Fitting a nanobody to a DUF1330 protein

How do you cover a surface where oily side chains sit among polar and charged ones? Burying the oily groups pays, but a polar group stripped of water needs a new partner. That is the problem at this site on a DUF1330 domain-containing protein from Nostocaceae, where helices, strands and loops meet. Every structure and every shift in binding here is predicted, not measured.

Here is the target: MLIMLYYKLVGHTPVAVNSLLEWQDYLHSVQDSGQHLVAETIVGEAKVSTNFSGFDLTFGDPPLLFETMVLGGPHHGRMQRYSTWEQARFGHDRTVIEVMTTSPPDE

And here is the starting nanobody: EVQLVESGGGVVQPGGSLRLSCVASRIILILLNVAWYRQTPGNQRDWLATINIFGDTYYADSVKGRFTVSRDNAKNTVYLQMNSLRPEDTALYYCRDMHYDYWGQGTLVTVSS

Predicted structure:
């Protein structure tokens, strides 16, 4: 049994793809469209970016296919992953609040 | 074993340009979200730029407007184009795949005045 690590997004629903070539074609087809973007929020010098990732390296059930990344600022490198668009939407907003209100884990 | 390989470093005069490349050491390893960092002796690695699998790009303020990260998925390669180089850009430059948490060995860039 071959378990696929790669997914495409149909609407807001992840769907496994049959091959790496199909996945690469999907990535190209949505480039610059924004269809994979759940949310982006600027907080001071940081950007909180939440996207469909297109892959799951954990072989999870359900797979972790959405991610929030904090880029720049004191919280740079913070990452959280989610299984659904809706979880990612909620996690994005929570991360924004945390970036606005907490000190980085630095000690 | 080193999983990522940077190349394109060298010696350049101030105001010059260099293009760095980041490739996987094994053909089966697909680069996912790749970030560039640099390091000078005695200091922590500084984040410079990130590109995700969809081609979205993000930059540290210190290099915005001078550095451009890009990727060619057909070649499984990520690039860092560095323009308007300054002596303070002298450093060892690393790529990192954020999901595998793999680093390269680094490529040295020297900007001599």
């Amino acid at each position: 049994m071959l378990i696929m690590l790669y997914y495409k997004l149909v609407g807001h629903t992840p769907v496994a793809v049959n091959s790496l070539l199909e996945w690469q074609d999907y990535l190209h087809s949505v480039q610059d469209s924004g269809q994979h973007l759940v949310a982006e929020t600027i907080v001071g010098e940081a950007k909180v970016s939440t996207n469909f990732s297109g892959f799951d390296l954990t072989f999870g059930d359900p797979p972790l296919l959405f991610e929030t990344m904090v880029l720049g600022g004191p919280h740079h490198g913070r990452m959280q992953r989610y299984s659904t668009w809706e979880q990612a939407r909620f996690g994005h907003d929570r991360t924004v609040i945390e970036v606005m209100t907490t000190s980085p884990p630095d000690e | 074993e080193v999983q990522l390989v940077e190349s394109g470093g060298g010696v350049v005069q101030p105001g010059g340009s260099l293009r760095l490349s980041c490739v996987a050491s094994r053909i089966i390893l697909i680069l996912l979200n790749v970030a560039w960092y640099r390091q000078t002796p005695g200091n922590q690695r500084d984040w410079l730029a990130t590109i995700n699998i969809f081609g979205d790009t993000y930059y540290a303020d210190s290099v915005k407007g001078r550095f451009t990260v890009s990727r060619d998925n057909a070649k499984n390669t990520v690039y860092l184009q560095m323009n308007s180089l300054r002596p303070e850009d002298t450093a060892l430059y690393y790529c990192r795949d954020m999901h595998y948490d793999y680093w390269g060995q680094g490529t040295l860039v020297t900007v001599s005045s």

Numbering runs sequentially along each chain, not by an antibody scheme. The binder's three loops, CDR1 to CDR3, all touch the target, as does its framework. Each mutant is made from the best design so far, the current lead, and every change is in the binder.

1. We begin with I30→F in CDR1, where isoleucine grazes the target's Y6, L20 and W23. This change has a roughly neutral influence on predicted binding, and we keep isoleucine. The ring settles against target W23, apparently for little net gain.

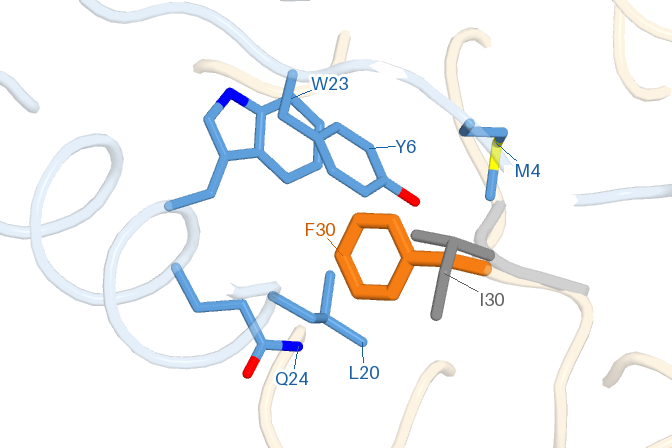
I30→F, with the old side chain gray, the new one orange, and target residues including Y6, L20 and W23 blue. Dashes in these pictures mark polar contacts in a single prediction; some don't hold up in repeat predictions, and the text doesn't count them.

2. Next is Y58→F in CDR2. Tyrosine lies against the target's K47, S49 and L71, and hydrogen-bonds to S49. Here's what the change does: it lowers predicted affinity. Phenylalanine keeps only the L71 contact, suggesting that the hydroxyl both bonds and positions the ring.

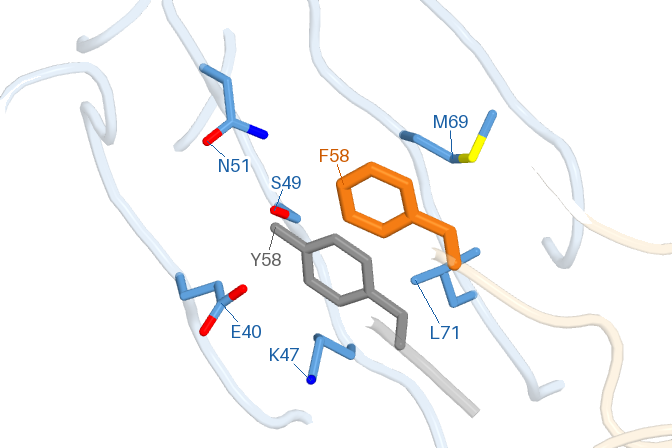
Y58→F beside target K47, S49 and L71.

3. Now take N52→D in CDR2, where asparagine just brushes target N51. This mutant is predicted to perform worse than the current lead. No reliable pose emerges, so contacts cannot tell us why, though a negative charge may be unwelcome near target E67.

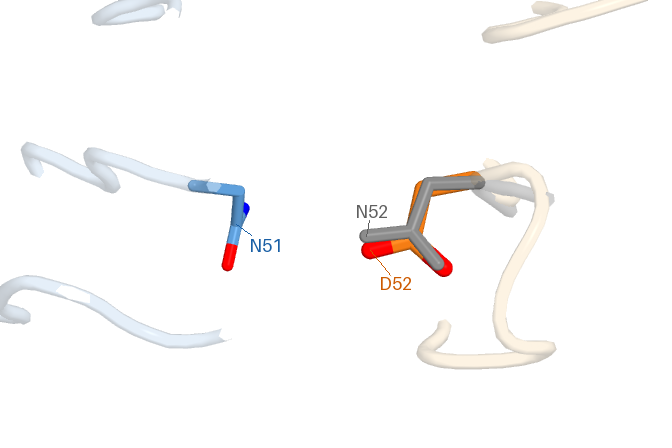
N52→D beside target N51.

4. In CDR3, Y100→R replaces a tyrosine resting on target L57. The change favors modelled binding, and this mutant becomes the current lead. Arginine rests on the same leucine, so the contacts leave the gain unexplained. Its charge may suit a target that is acidic overall.

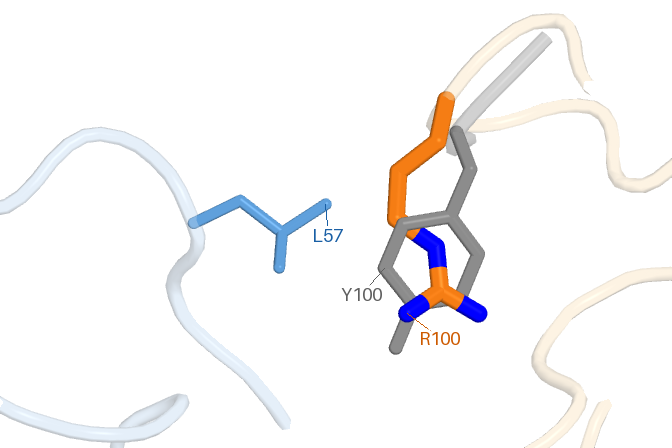
Y100→R beside target L57.

5. Consider F54→H + D56→S + H99→Y. In CDR2, F54 nestles among the target's L27, V30, H36, F52 and S53, and D56 hydrogen-bonds to that H36. In CDR3, H99 touches target F55 and bonds to E67. Together, the changes sharply lower predicted affinity. H54 meets only target H36 and the F52 backbone, S56 hardly reaches H36, and Y99 lies against target F55, L57 and R81 without the E67 bond. Lost packing and lost bonds could both contribute.

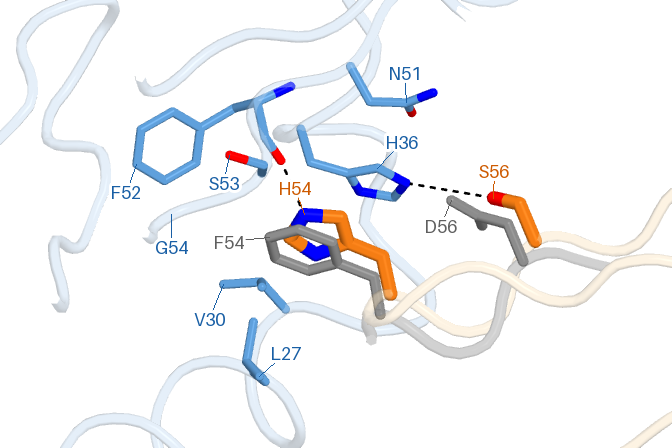
F54→H and D56→S among target L27, V30, H36 and F52.

6. T57→K alters a CDR2 threonine with no lasting target contact. In the calculation, it performs on par with the current lead, which stays. Lysine finds no steady partner either, which probably explains the indifference.

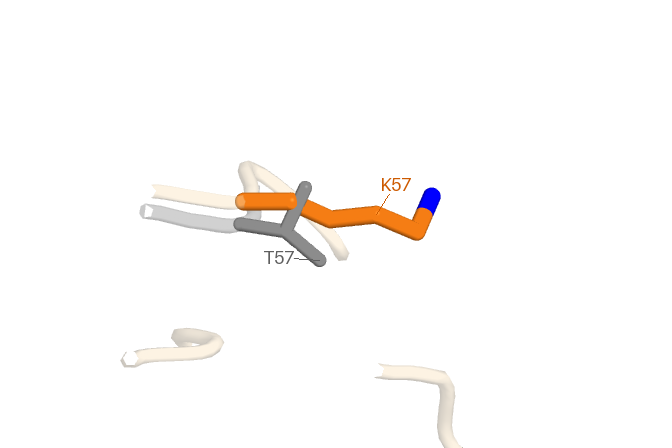
T57→K, with no target residue near enough to draw.

7. N52→H puts a ring where asparagine skims target N51. This strongly disfavors predicted binding. Yet histidine packs against N51, while the binder's T50 and F54 gain contacts with target L71 and Y26, respectively. Those additions don't explain the loss; perhaps the rigid ring buries polar atoms without pairing them.

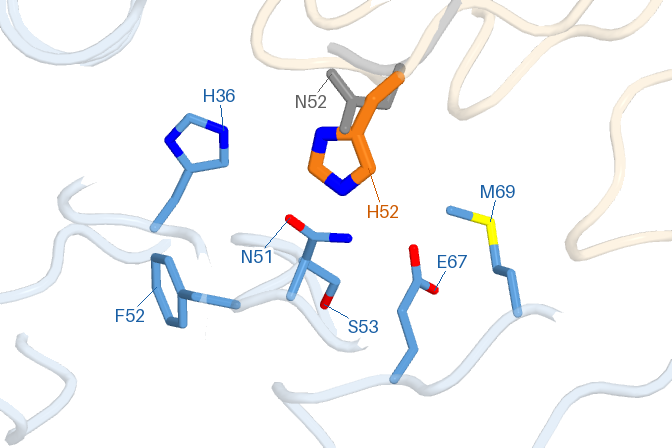
N52→H near target N51, E67 and M69.

8. H99→N replaces the histidine that touches target F55 and hydrogen-bonds to E67. What does it do? It raises predicted affinity, and we carry it forward alongside R100. Asparagine preserves both interactions, and the binder's I30, N33 and T50 now meet target W23, M69 and L71, respectively. The smaller side chain may let the whole face sit closer.

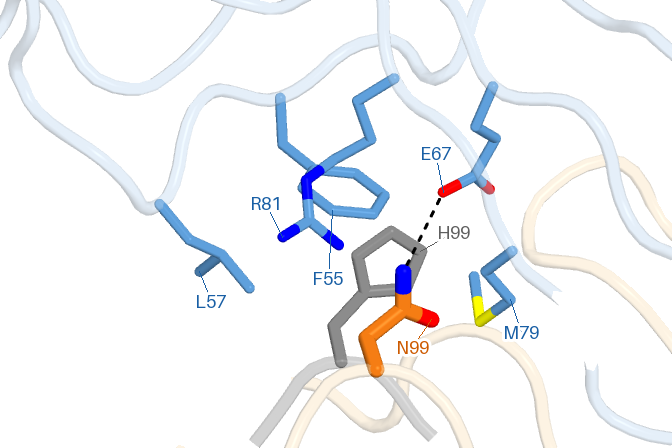
H99→N near target F55, E67 and M79.

9. In CDR1, L32→M changes a leucine lying against the target's loop residues F55 and L57. The mutant is expected to perform far worse than the current lead. Methionine only grazes F55. The binder's I30 and L31 gain contacts, but its N33, Y58 and M98 lose packing on the target's strands. Leucine's branched shape plausibly helps seat the binder in this arrangement.

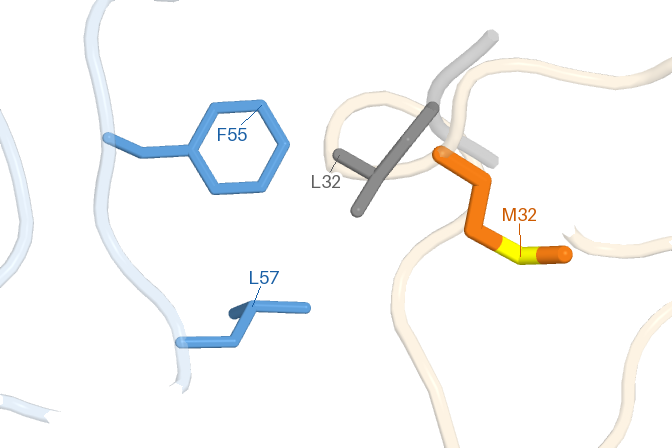
L32→M beside target F55 and L57.

10. F54→V shrinks the side chain tucked among target L27, V30, H36, F52 and S53. The change disfavors computed binding. Valine reaches only L27 and H36, so being hydrophobic seems insufficient without the bulk to fill this pocket.

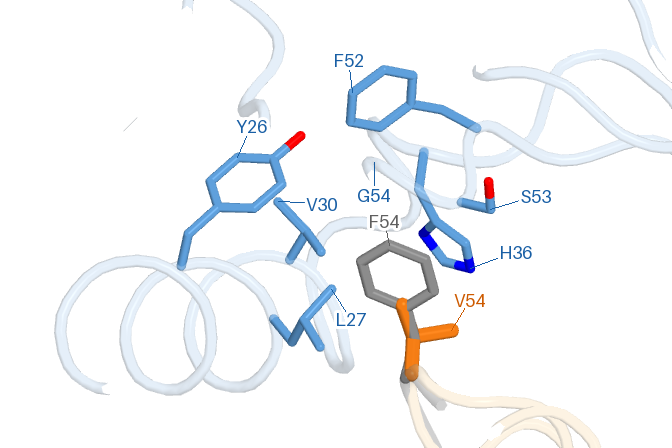
F54→V among target L27, V30, H36, F52 and S53.

11. F54→S swaps the same ring, in the same pocket, for a small polar group. Its effect is a steep drop in predicted affinity. The pose shifts, serine is left with a backbone hydrogen bond to target Q31, and binder I30 comes off target W23, as it does with valine. Presumably serine forfeits even the partial filling that valine offers.

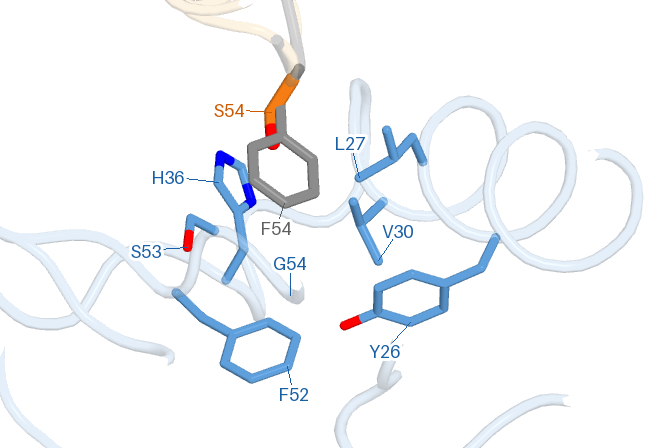
F54→S among target Y26, L27, V30 and H36.

12. Now for L32→E + I53→D + G55→N. The leucine contacts target F55 and L57; in CDR2, the isoleucine contacts target W23 and L27, and the glycine lightly touches target Q31. This mutant fares far worse than the current lead in the prediction, with no dependable pose. Acids facing oily surfaces are a likely problem, but we cannot single out one change.

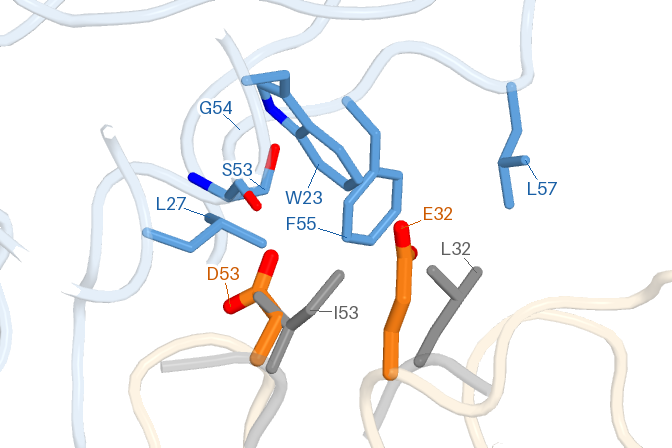
I53→D and L32→E laid onto the earlier design's pose, near target W23, L27, F55 and L57.

13. L32→I + T50→V + Y58→F alters the leucine on target F55 and L57, a CDR2 threonine on target L71, and the tyrosine bonded to target S49. The combination strongly disfavors modelled binding. I32 and V50 keep their partners, but F58 loses S49, and binder M98 loses target L71. Y58→F is costly alone, and the other changes probably add to that cost.

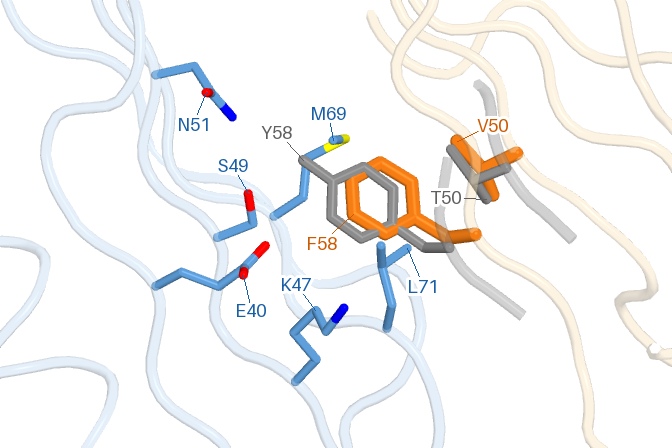
Y58→F and T50→V near target K47, S49 and L71.

14. L32→W + F54→H + Y58→Q changes the residues that meet, in turn, the target's F55 loop, its pocket around V30, and its strands at S49 and L71. Here's the result: predicted affinity falls a long way. There is no trustworthy pose to inspect, and disturbing these separate patches together may leave too little to anchor the binder.

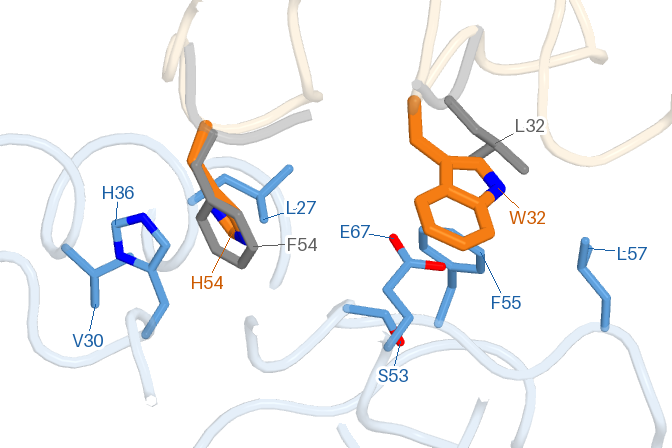
F54→H and L32→W laid onto the earlier design's pose, near target V30, H36, F55 and L57.

15. Take L29→I + N52→R + I53→G. The CDR1 leucine grazes target Y6, the asparagine grazes target N51, and the isoleucine leans on target W23 and L27. This mutant is predicted to outperform the current lead, and takes its place. I29 and G53 make no steady contact. R52, however, hydrogen-bonds to target S49 and N51 and to the backbone of S49 and E67, forms a salt bridge with E67, and lies against M69. The binder's I28, I30 and L31 gain helix contacts, while its L32 leaves target F55 and L57 and its N99 loses the E67 bond. Arginine's reach and charge are a plausible cause, though glycine may make room, and this mutant cannot separate them.

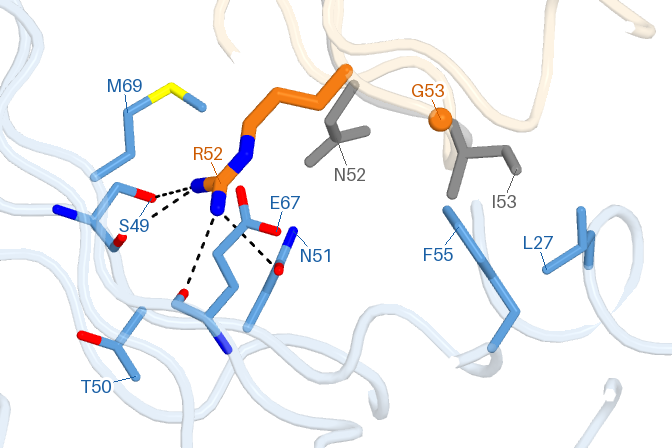
N52→R and I53→G near target L27, S49, N51, E67 and M69.

16. G55→Y adds a ring where glycine scarcely meets target Q31. Its influence on computed binding is about neutral, so glycine stays. Tyrosine packs against Q31, but binder I30 loses target Q24, and binder Y58 loses a hydrogen bond that the current lead makes to target E40. The gain and losses may cancel.

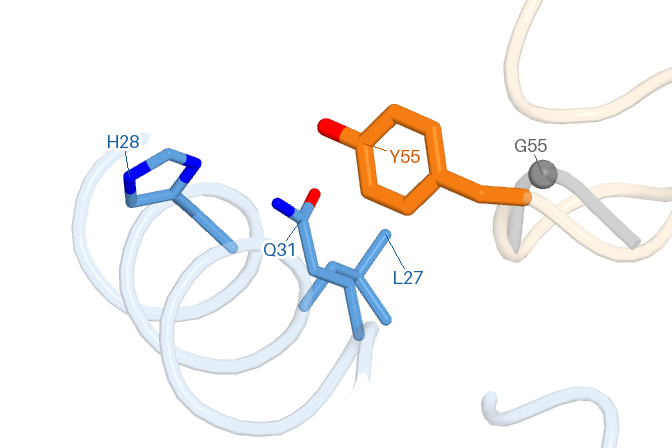
G55→Y beside target L27, H28 and Q31.

17. Y58→D replaces the tyrosine that bonds to target E40 and S49 and covers K47 and L71. Here's what that does to the binder: it lowers expected affinity. Aspartate still touches K47 and L71, even forming a salt bridge with the lysine, but tyrosine's hydrogen bonds disappear, as does binder R52's bond to the target's E67 backbone. The charge pair apparently cannot repay that.

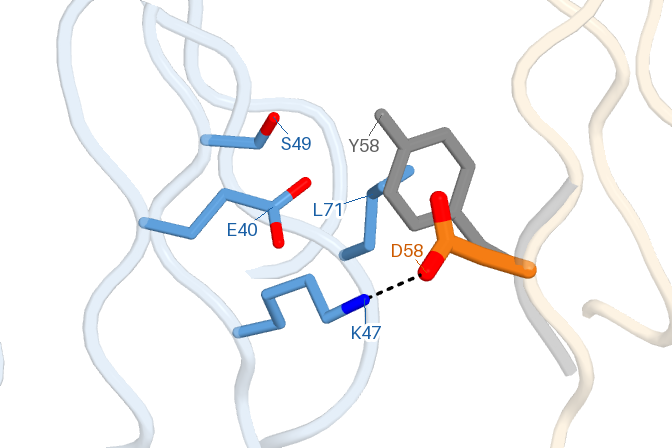
Y58→D among target E40, K47, S49 and L71.

18. D56→F exchanges the aspartate that touches and hydrogen-bonds to target H36. As modelled, this mutant performs far worse than the current lead. The ring lies on target L37 and N51 instead, and the binder's R52 and Y58 lose their respective bonds to target N51 and E40. A bulky, oily group seems to disrupt this polar network.

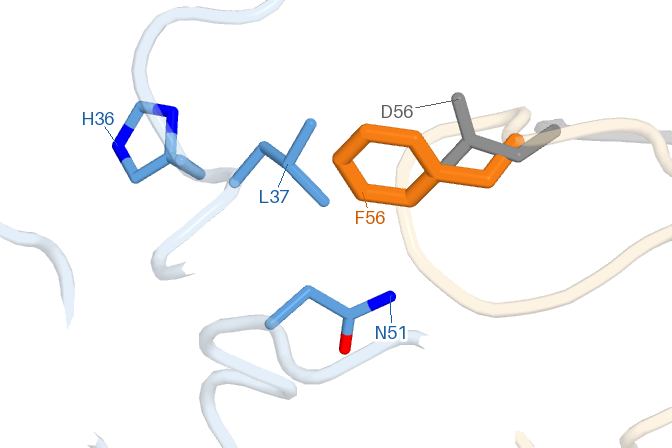
D56→F near target H36, L37 and N51.

19. I30→F + R52→N + N99→Y changes the isoleucine on target W23 and Q24, the arginine bonded to target S49, N51 and E67, and the asparagine now resting on target M79. This set strongly disfavors predicted binding. F30 adds target L27 and Y99 keeps M79, but N52 merely brushes N51. Losing arginine's network is the likeliest explanation, although that change is not isolated.

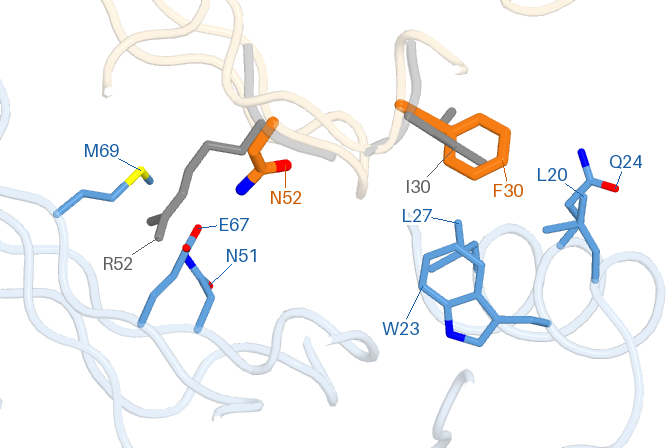
I30→F and R52→N near target W23, Q24, L27, N51 and E67.

The best design overall is mutant 15, carrying L29→I + N52→R + I53→G + H99→N + Y100→R. It is predicted to bind far better than the starting nanobody, and its interface is modelled with confidence.

Here is its sequence: EVQLVESGGGVVQPGGSLRLSCVASRIIIILLNVAWYRQTPGNQRDWLATIRGFGDTYYADSVKGRFTVSRDNAKNTVYLQMNSLRPEDTALYYCRDMNRDYWGQGTLVTVSS

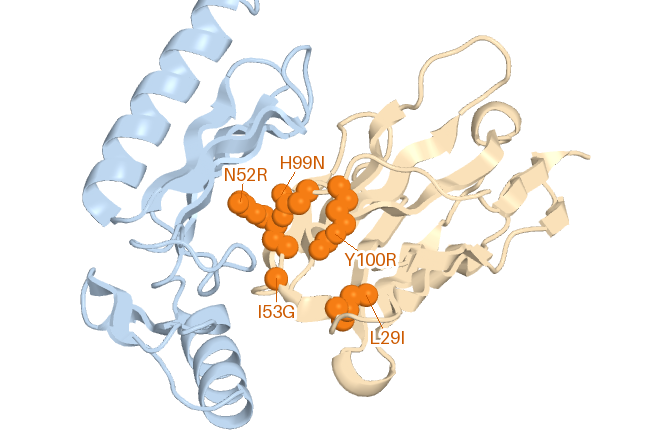
The final complex, with the target pale blue, the binder pale orange, and side chains that differ from the start as orange spheres.

So what does this target want? The predictions favor an interface built around the binder's CDR2: a large hydrophobic ring at 54 for the pocket, a tyrosine at 58 that both packs and hydrogen-bonds on the strands, and aspartate at 56 to pair with target H36. At 52 they favor arginine reaching target S49, N51 and E67, at least in the company of binder I29 and G53.

Around that core, the binder's aliphatic I28, I30 and L31 cover the helix bearing target W23. Its N33 bonds to target E67, its framework Y37 and W47 meet target H76, and its W47, T50 and M98 gather on target L71. In CDR3, the predictions prefer asparagine to histidine at 99 and arginine to tyrosine at 100, while the single changes at binder positions 30, 55 and 57 make little difference.

They argue against shrinking binder F54, removing the hydroxyl of Y58, placing an oily ring at 56, or putting aspartate or histidine at 52. Leucine remains the safest choice at 32, though that evidence comes from designs in which it still rests on the target's loop. Extra contacts alone are no guarantee of better predicted binding: the favored designs keep the pocket filled and the polar groups paired.